# Engineering a minibinder against a DUF2019 protein

The target is a DUF2019 domain-containing protein from Aurantimonadaceae.

Target sequence: MSSLSLKHLDSATVEELLEDYIRVSLRQHDFSLDGDFHAFNATVPRQIALEAELKRRDGDQRRALLRLFDHPKMQVQLNAARATRSAAPEASRRKLQEIAESRYYPMAADAGMSLHAWDQGIWKPD

Starting binder sequence: MSIAEKIVELLKQLQQNKESMKELRKELRNSGNSPLVFIFFSFFGFSAYEAYAGKISTEEIMKLFAEFMKKNFDDEELEPILEIIKKYV

A model of the two together, with the target as the first chain:
Amino acid sequence: MSSLSLKHLDSATVEELLEDYIRVSLRQHDFSLDGDFHAFNATVPRQIALEAELKRRDGDQRRALLRLFDHPKMQVQLNAARATRSAAPEASRRKLQEIAESRYYPMAADAGMSLHAWDQGIWKPD
Amino acid sequence: MSIAEKIVELLKQLQQNKESMKELRKELRNSGNSPLVFIFFSFFGFSAYEAYAGKISTEEIMKLFAEFMKKNFDDEELEPILEIIKKYV
Repeated sequence: MSSLSLKHLDSATVEELLEDYIRVSLRQHDFSLDGDFHAFNATVPRQIALEAELKRRDGDQRRALLRLFDHPKMQVQLNAARATRSAAPEASRRKLQEIAESRYYPMAADAGMSLHAWDQGIWKPD
Repeated sequence: MSIAEKIVELLKQLQQNKESMKELRKELRNSGNSPLVFIFFSFFGFSAYEAYAGKISTEEIMKLFAEFMKKNFDDEELEPILEIIKKYV
């Protein structure tokens, strides 16, 4: 399966956007295992662009990321849970709590910090 | 400043020094599954996502991470990490 270019996200189906979101998240998982934070962070712009395109779609298609909450890789779950904080706040919070409680680091730490930022009003809905 | 806050300040300084970061990364790999590994990747990964999204300022991220460390690690776990990071700053 080929990656989408940033210039062509607006022509992709929701399913193609989800497939690319999974690919980005799986690369992040591998970079985390390798300790390669530069490569991990280089993937973030594409992750954000995919989330923005889903948001732009009718009905806010970030909700489609809820389908990723039971993906076997926790980095995919974490990414989807953070991306759905505005579009599906109850499901997002419940999933972030589950990841934080798993003690599977570093994803559990990211989930915990996300919940704390949310509870303190530091992160604001969009 | 607490130990957690000192760690965060030093990690902020390290962001801009590729050679020091490369050497610290080697030490992280040798430390196994220690709190240093969690602190390192959580700080940089969380910061990149939330700062790039434009939702949380760098100052707020630093406070959140310090609060996370205070909650999840005691000073006996953090002090050796602080000493390791100091070698690279």

All structures and effects on binding here are computed predictions, plausible estimates rather than measurements.

## 1. S42->F

The mutation S42->F, in helix 3 of the binder, is predicted to be harmful. The small serine only grazes target P106, A109, D110 and M113. Phenylalanine presses against target S32, P106 and D110, while binder F46, a turn along the helix, loses contact with target S114. The ring may be too bulky to fit without disturbing its neighbors. The starting design remains the baseline.

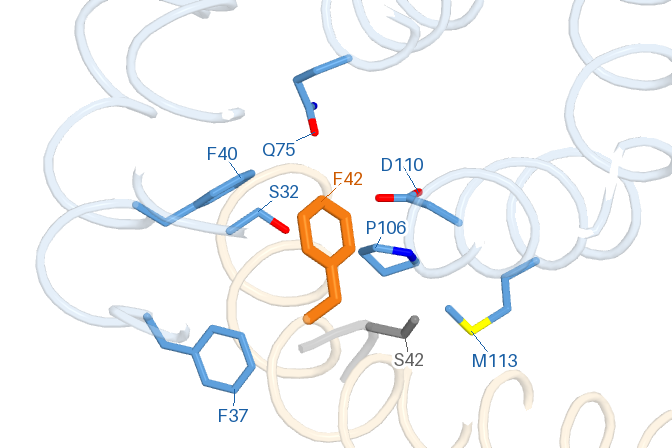
S42->F, with the old side chain in gray, the new one in orange and target residues, including S32, P106 and D110, in blue. The close-ups each come from a single predicted structure, whose polar contacts are dashed; the discussion ignores those that don't recur across predictions.

## 2. Y52->F

Removing a hydroxyl from helix 3 with Y52->F is predicted to be harmless. Both rings lie against target V44, P45 and I48, which suggests that this nonpolar patch has little use for the tyrosine hydroxyl. With no gain, the mutation is not carried forward.

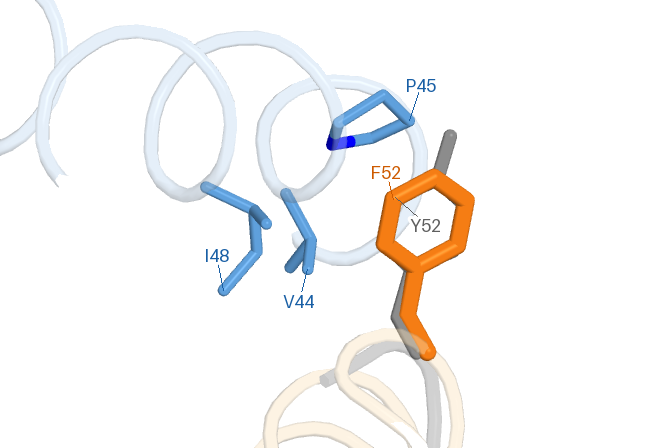
Y52->F beside target V44, P45 and I48.

## 3. Y52->Q and F68->Y

Together, Y52->Q and F68->Y are predicted to be helpful, and this variant becomes the baseline. Glutamine gives up the ring's contacts with target P45 and I48, but still touches V44 and forms a hydrogen bond to the target backbone at N41. In helix 4, Y68 retains the phenylalanine's contacts with target A109 and M113 and adds G112. Elsewhere, binder A48 meets target F40, and binder Y49 leaves target I48.

Either the new hydrogen bond or the broader aromatic contact could explain the gain, so neither mutation can be credited alone.

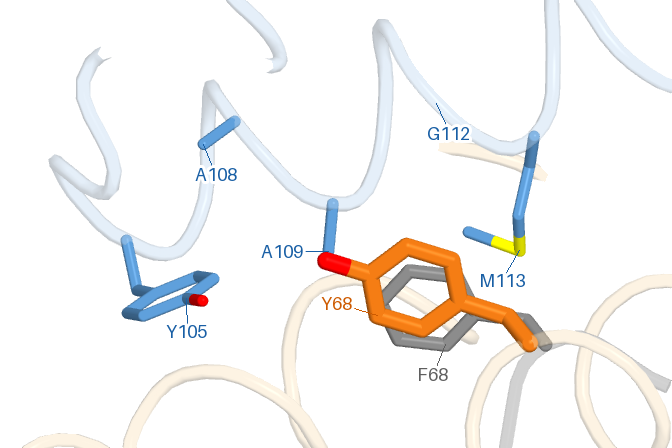
F68->Y among target residues including A109, G112 and M113.

## 4. F38->W

A larger ring in helix 3, F38->W, is predicted to be harmless. Phenylalanine rests on target L33 and Y105, whereas tryptophan rests on Y105 and P106. Binder A48 also loses contact with target F40. Trading one nonpolar partner for another seems to be an even exchange, and the baseline keeps F38.

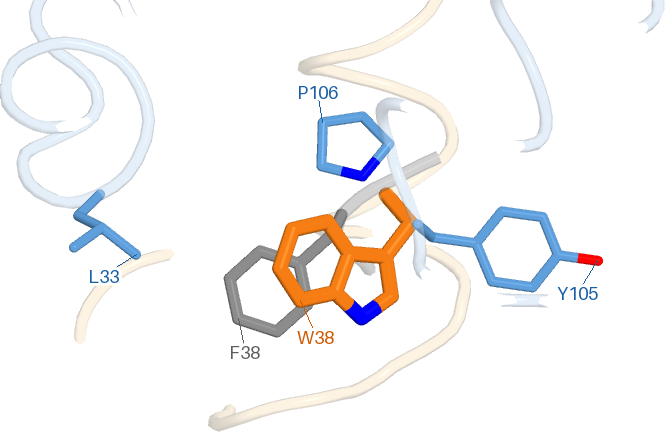
F38->W with target L33, Y105 and P106.

## 5. K55->E

The charge reversal K55->E, in a binder loop, is predicted to be harmless. Lysine lies against target W123 and hydrogen-bonds to the backbone of K124, while glutamate finds no lasting partner. Among several shifts elsewhere, binder R29 gains a hydrogen bond to the backbone of target D34. The lysine's contacts may be dispensable, or these shifts may compensate. The baseline is unchanged.

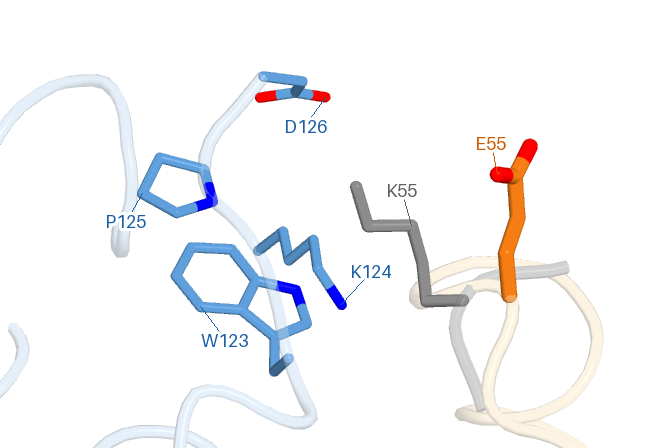
K55->E near the target loop from W123 to D126.

## 6. K18->R

In helix 2, K18->R is predicted to be harmless but brings no advantage. Lysine just brushes target H38. Arginine leans on that histidine, hydrogen-bonds to it and forms a salt bridge with target D36, and binder S42 gains a hydrogen bond to the backbone of target D110. These richer contacts do not explain the flat result. K18 stays.

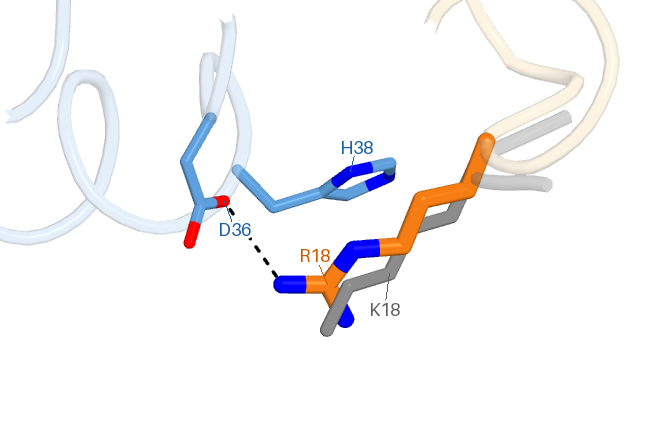
K18->R beside target D36 and H38.

## 7. F38->Y and E50->R

The variant combining F38->Y and E50->R, both in helix 3, is predicted to be strongly harmful and is dropped. Binder E50 forms a salt bridge with target R85; arginine brings a like charge and makes no stable contact. At position 38, packing against target L33 and Y105 dwindles to a faint touch on Y105. The binder shifts on the target, and its F46 loses target D110, M113 and S114.

Charge repulsion is a plausible cause, although the added hydroxyl at position 38 may contribute.

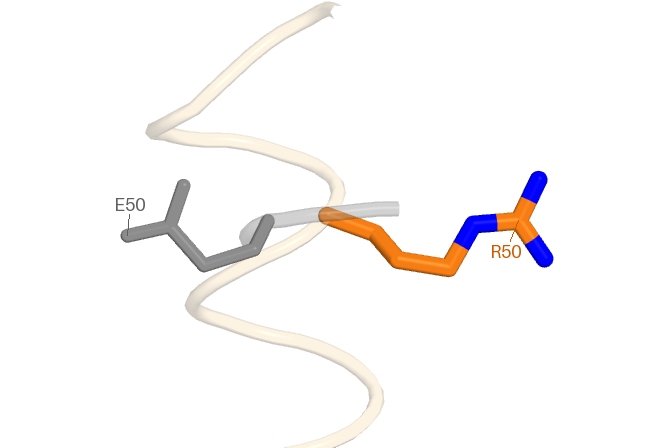
E50->R, with the old binder overlaid on the new pose and no target residue near enough to be drawn.

## 8. Q15->R

Q15->R, in helix 1, is predicted to be harmless. Glutamine has no persistent target contact in this baseline, and arginine only skims target F37, while binder K18 settles against target H38. Position 15 probably lies too near the edge of the interface for the longer side chain to matter. The mutation is not kept.

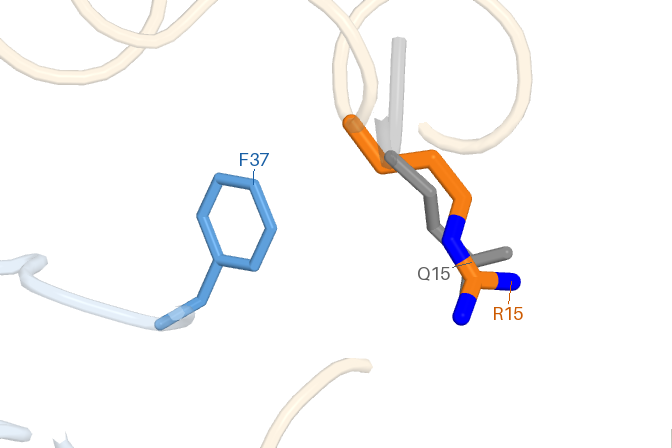
Q15->R near target F37.

## 9. G45->S

Adding a small polar side chain to helix 3 with G45->S is predicted to be harmless. Glycine scarcely reaches target F40, whereas serine sits against that ring and hydrogen-bonds to target D110. The cost of taking a hydroxyl out of water may offset these gains. The baseline retains glycine.

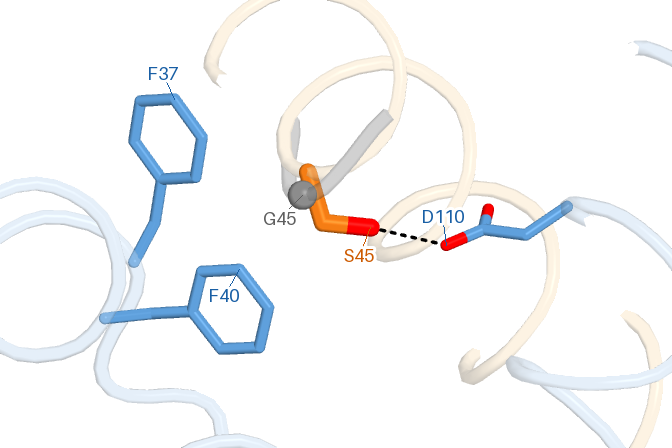
G45->S with target F37, F40 and D110.

## 10. S42->N

The mutation S42->N is predicted to be harmless. Like serine in the current baseline, asparagine contacts target P106. Packing elsewhere is reshuffled: binder Y49 gains target V44 and I48, while binder A48, Q52 and L64 lose contacts. The site appears to accept a modest polar side chain more readily than a phenylalanine ring. S42 remains.

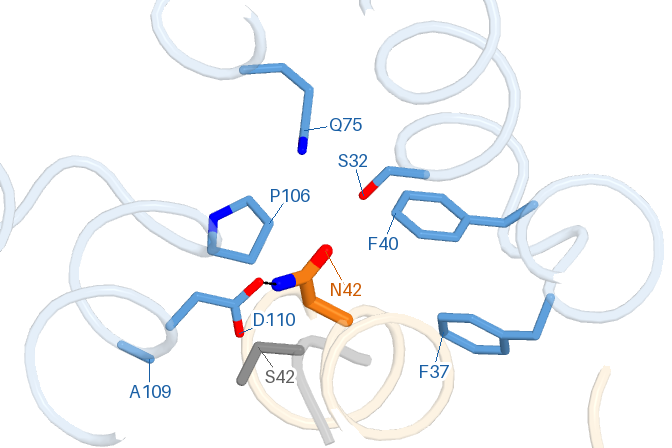
S42->N among target residues including S32, P106 and D110.

## 11. Y49->W and Q52->A

Pairing Y49->W with Q52->A in helix 3 is predicted to be harmful, so the baseline stands. Binder Y49 lies against target Q47, E51 and R82 and hydrogen-bonds to E51. Tryptophan loses E51, gains V44 and bonds to Q47 instead. Alanine at position 52 cannot make glutamine's hydrogen bond to the target N41 backbone and only grazes V44 and I48. Losing either of the original polar contacts could account for the decline.

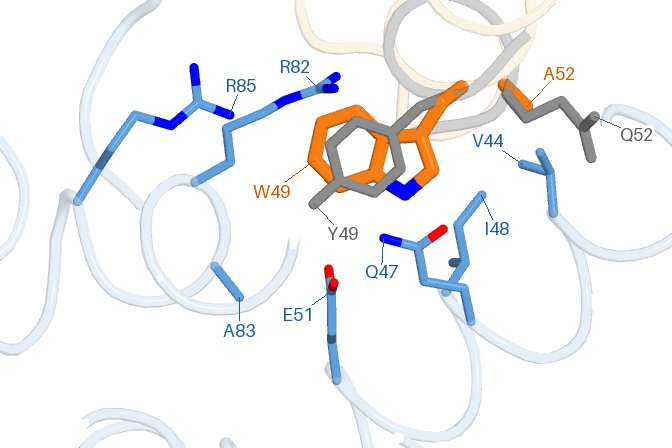
Y49->W and Q52->A with target residues including V44, Q47, E51 and R82.

## 12. F38->M

Replacing a ring with a flexible chain, F38->M, is predicted to be harmless. Methionine preserves the contacts with target L33 and Y105 and adds P106. Taken with the tryptophan variant, this suggests that the patch accepts several hydrophobic shapes and does not require a ring. The baseline keeps F38.

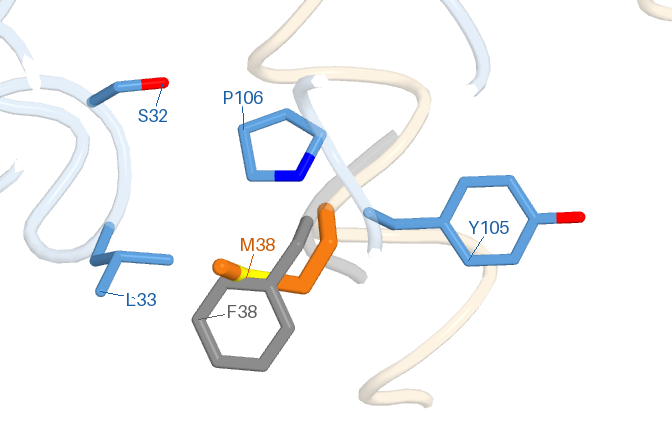
F38->M beside target S32, L33, Y105 and P106.

## 13. I39->V

Shortening a helix 3 side chain with I39->V is predicted to be helpful, and the mutation joins the baseline. Isoleucine and valine both contact target Y105 and A109, so the contacts do not explain the improvement. One possibility is that valine, smaller by a carbon, fits the same surface with less crowding.

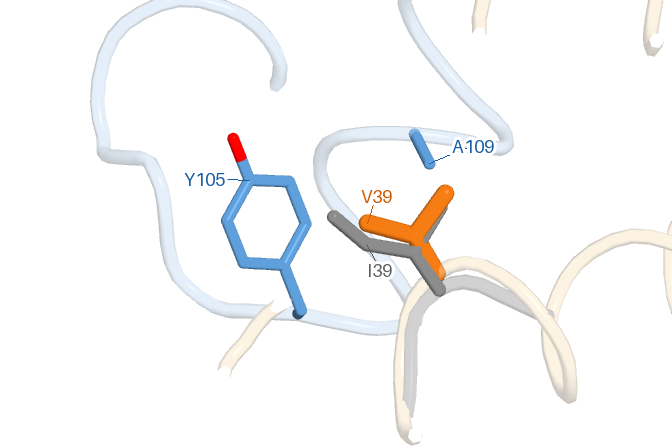
I39->V beside target Y105 and A109.

## 14. G45->A

G45->A is predicted to be helpful and is carried forward. Where glycine only brushes target F40 and D110, alanine sets a methyl group against the F40 ring. Binder Q15 now reaches target F37, and binder F41 exchanges target L33 for S32 and D36. Binder P35 and V39 lose target Y105 and A109, respectively.

Alanine favors a helix more than glycine or serine does, and it fills space without burying a hydroxyl. Either property could explain why it helps where serine, tested on an earlier baseline, does not.

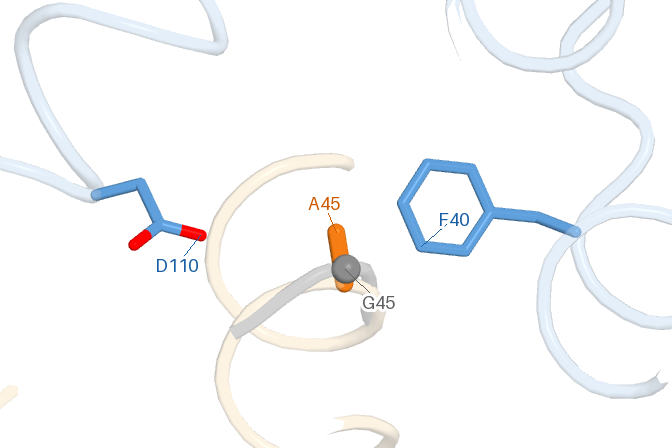
G45->A with target F40 and D110.

## 15. F44->K and E60->L

Combining F44->K in helix 3 with E60->L in helix 4 is predicted to be strongly harmful, and neither is kept. The direct partners are unchanged: target F37 for position 44 and target I122 for position 60. Among other shifts, binder Q15 loses target F37, and binder F41 loses target S32 and D36.

A charged lysine is probably a poor substitute for a ring beside target F37, but the loss of glutamate at position 60 could also matter.

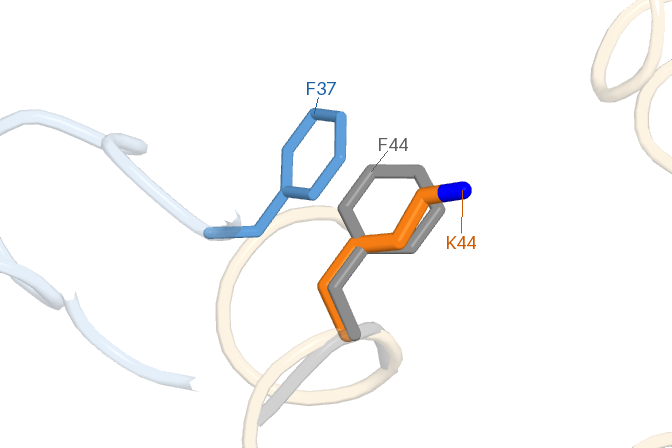
F44->K beside target F37.

## 16. E50->Y and E60->Q

The variant with E50->Y and E60->Q is predicted to be harmful and is set aside. Tyrosine gives up the salt bridge to target R85, instead contacting target R82 and W123 and hydrogen-bonding to S114. Q60 still touches target I122, while binder Q15 and F41 lose the same contacts as in the previous variant.

Both variants lacking E50 fare worse, suggesting that its salt bridge is valuable. The same pattern holds for the two lacking E60, however, and neither position is tested alone.

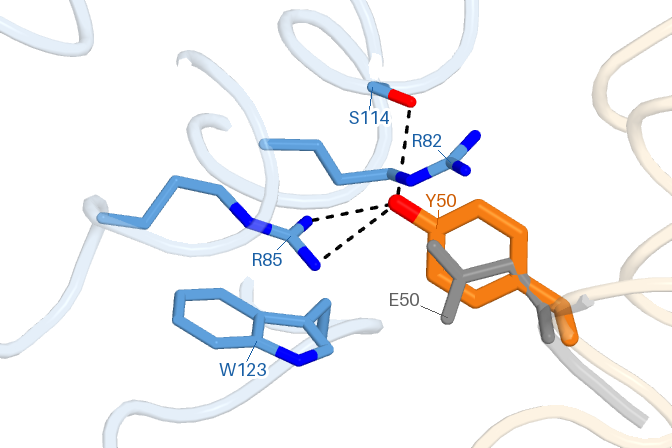
E50->Y with target R82, R85, S114 and W123.

## 17. R25->A

In helix 2, R25->A is predicted to be harmful. Alanine still touches target G35 but cannot supply arginine's hydrogen bond to its backbone. Binder R29 picks up a bond to the backbone of target D34, while binder Q15 and F41 again lose contacts. R25 may anchor this target loop in a way that R29 cannot replace, and it stays in the baseline.

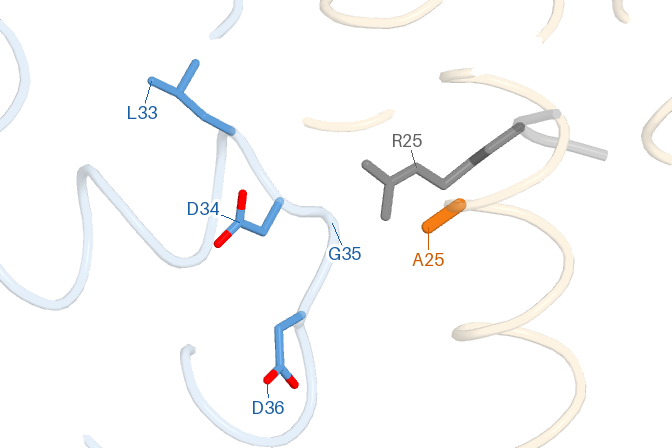
R25->A alongside target L33, D34, G35 and D36.

## 18. Y68->L

Removing a ring from helix 4 with Y68->L is predicted to be harmful. Tyrosine spans target A109 and M113, whereas leucine reaches only M113. Other contacts rearrange, including the loss of binder V39 from target Y105. A broad aromatic side chain seems to cover this target helix better than a short branched one. Y68 is retained.

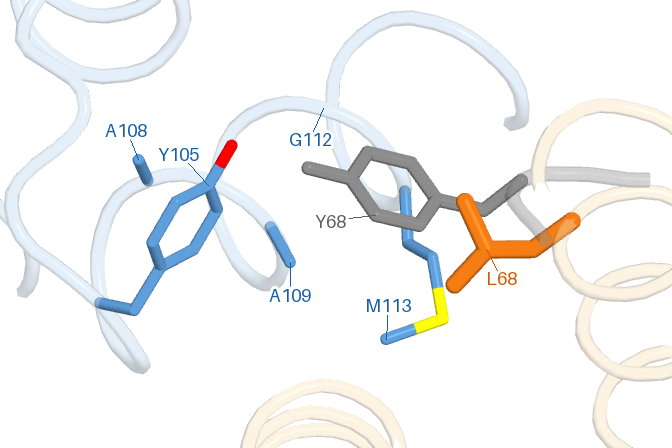
Y68->L near target residues including Y105, A109 and M113.

## What the target wants from a binder

The best design is variant 14, which carries I39->V, G45->A, Y52->Q and F68->Y. It is predicted to be far better than the starting design, and its interface is modelled with confidence.

Final binder sequence: MSIAEKIVELLKQLQQNKESMKELRKELRNSGNSPLVFVFFSFFAFSAYEAQAGKISTEEIMKLFAEYMKKNFDDEELEPILEIIKKYV

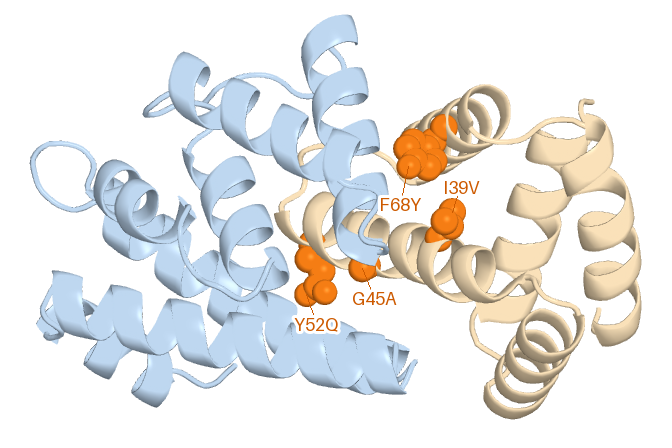
The final complex, with the target in pale blue, the binder in pale orange and side chains that differ from the start as orange spheres.

The predictions favor an interface centered on a largely hydrophobic face of binder helix 3. F38 covers target L33, Y105 and P106, and methionine or tryptophan serves about equally well. F41 and F44 meet target F37, and F46 lies across target D110, M113 and S114. Between these rings, compact side chains are preferred: valine at 39, serine or asparagine at 42, and alanine at 45. Helix 4 extends the surface, with L64 against target H116, A117 and I122, and an aromatic residue at 68 over target A109 and M113.

The favored design also has polar anchors: R25 and Q52 bond to the target backbone at G35 and N41, Y49 bonds to target E51, and E50 pairs with target R85. Of these, only R25 is supported by a single mutation.

The predictions argue against a bulky ring at binder position 42, truncating R25 and replacing the ring at 68 with leucine. The largest losses accompany a positive charge at 44 or 50, although each comes with a second mutation. Extra polar contacts at 18 or 45 bring no predicted benefit, whereas small adjustments to nonpolar side chains at 39 and 45 do.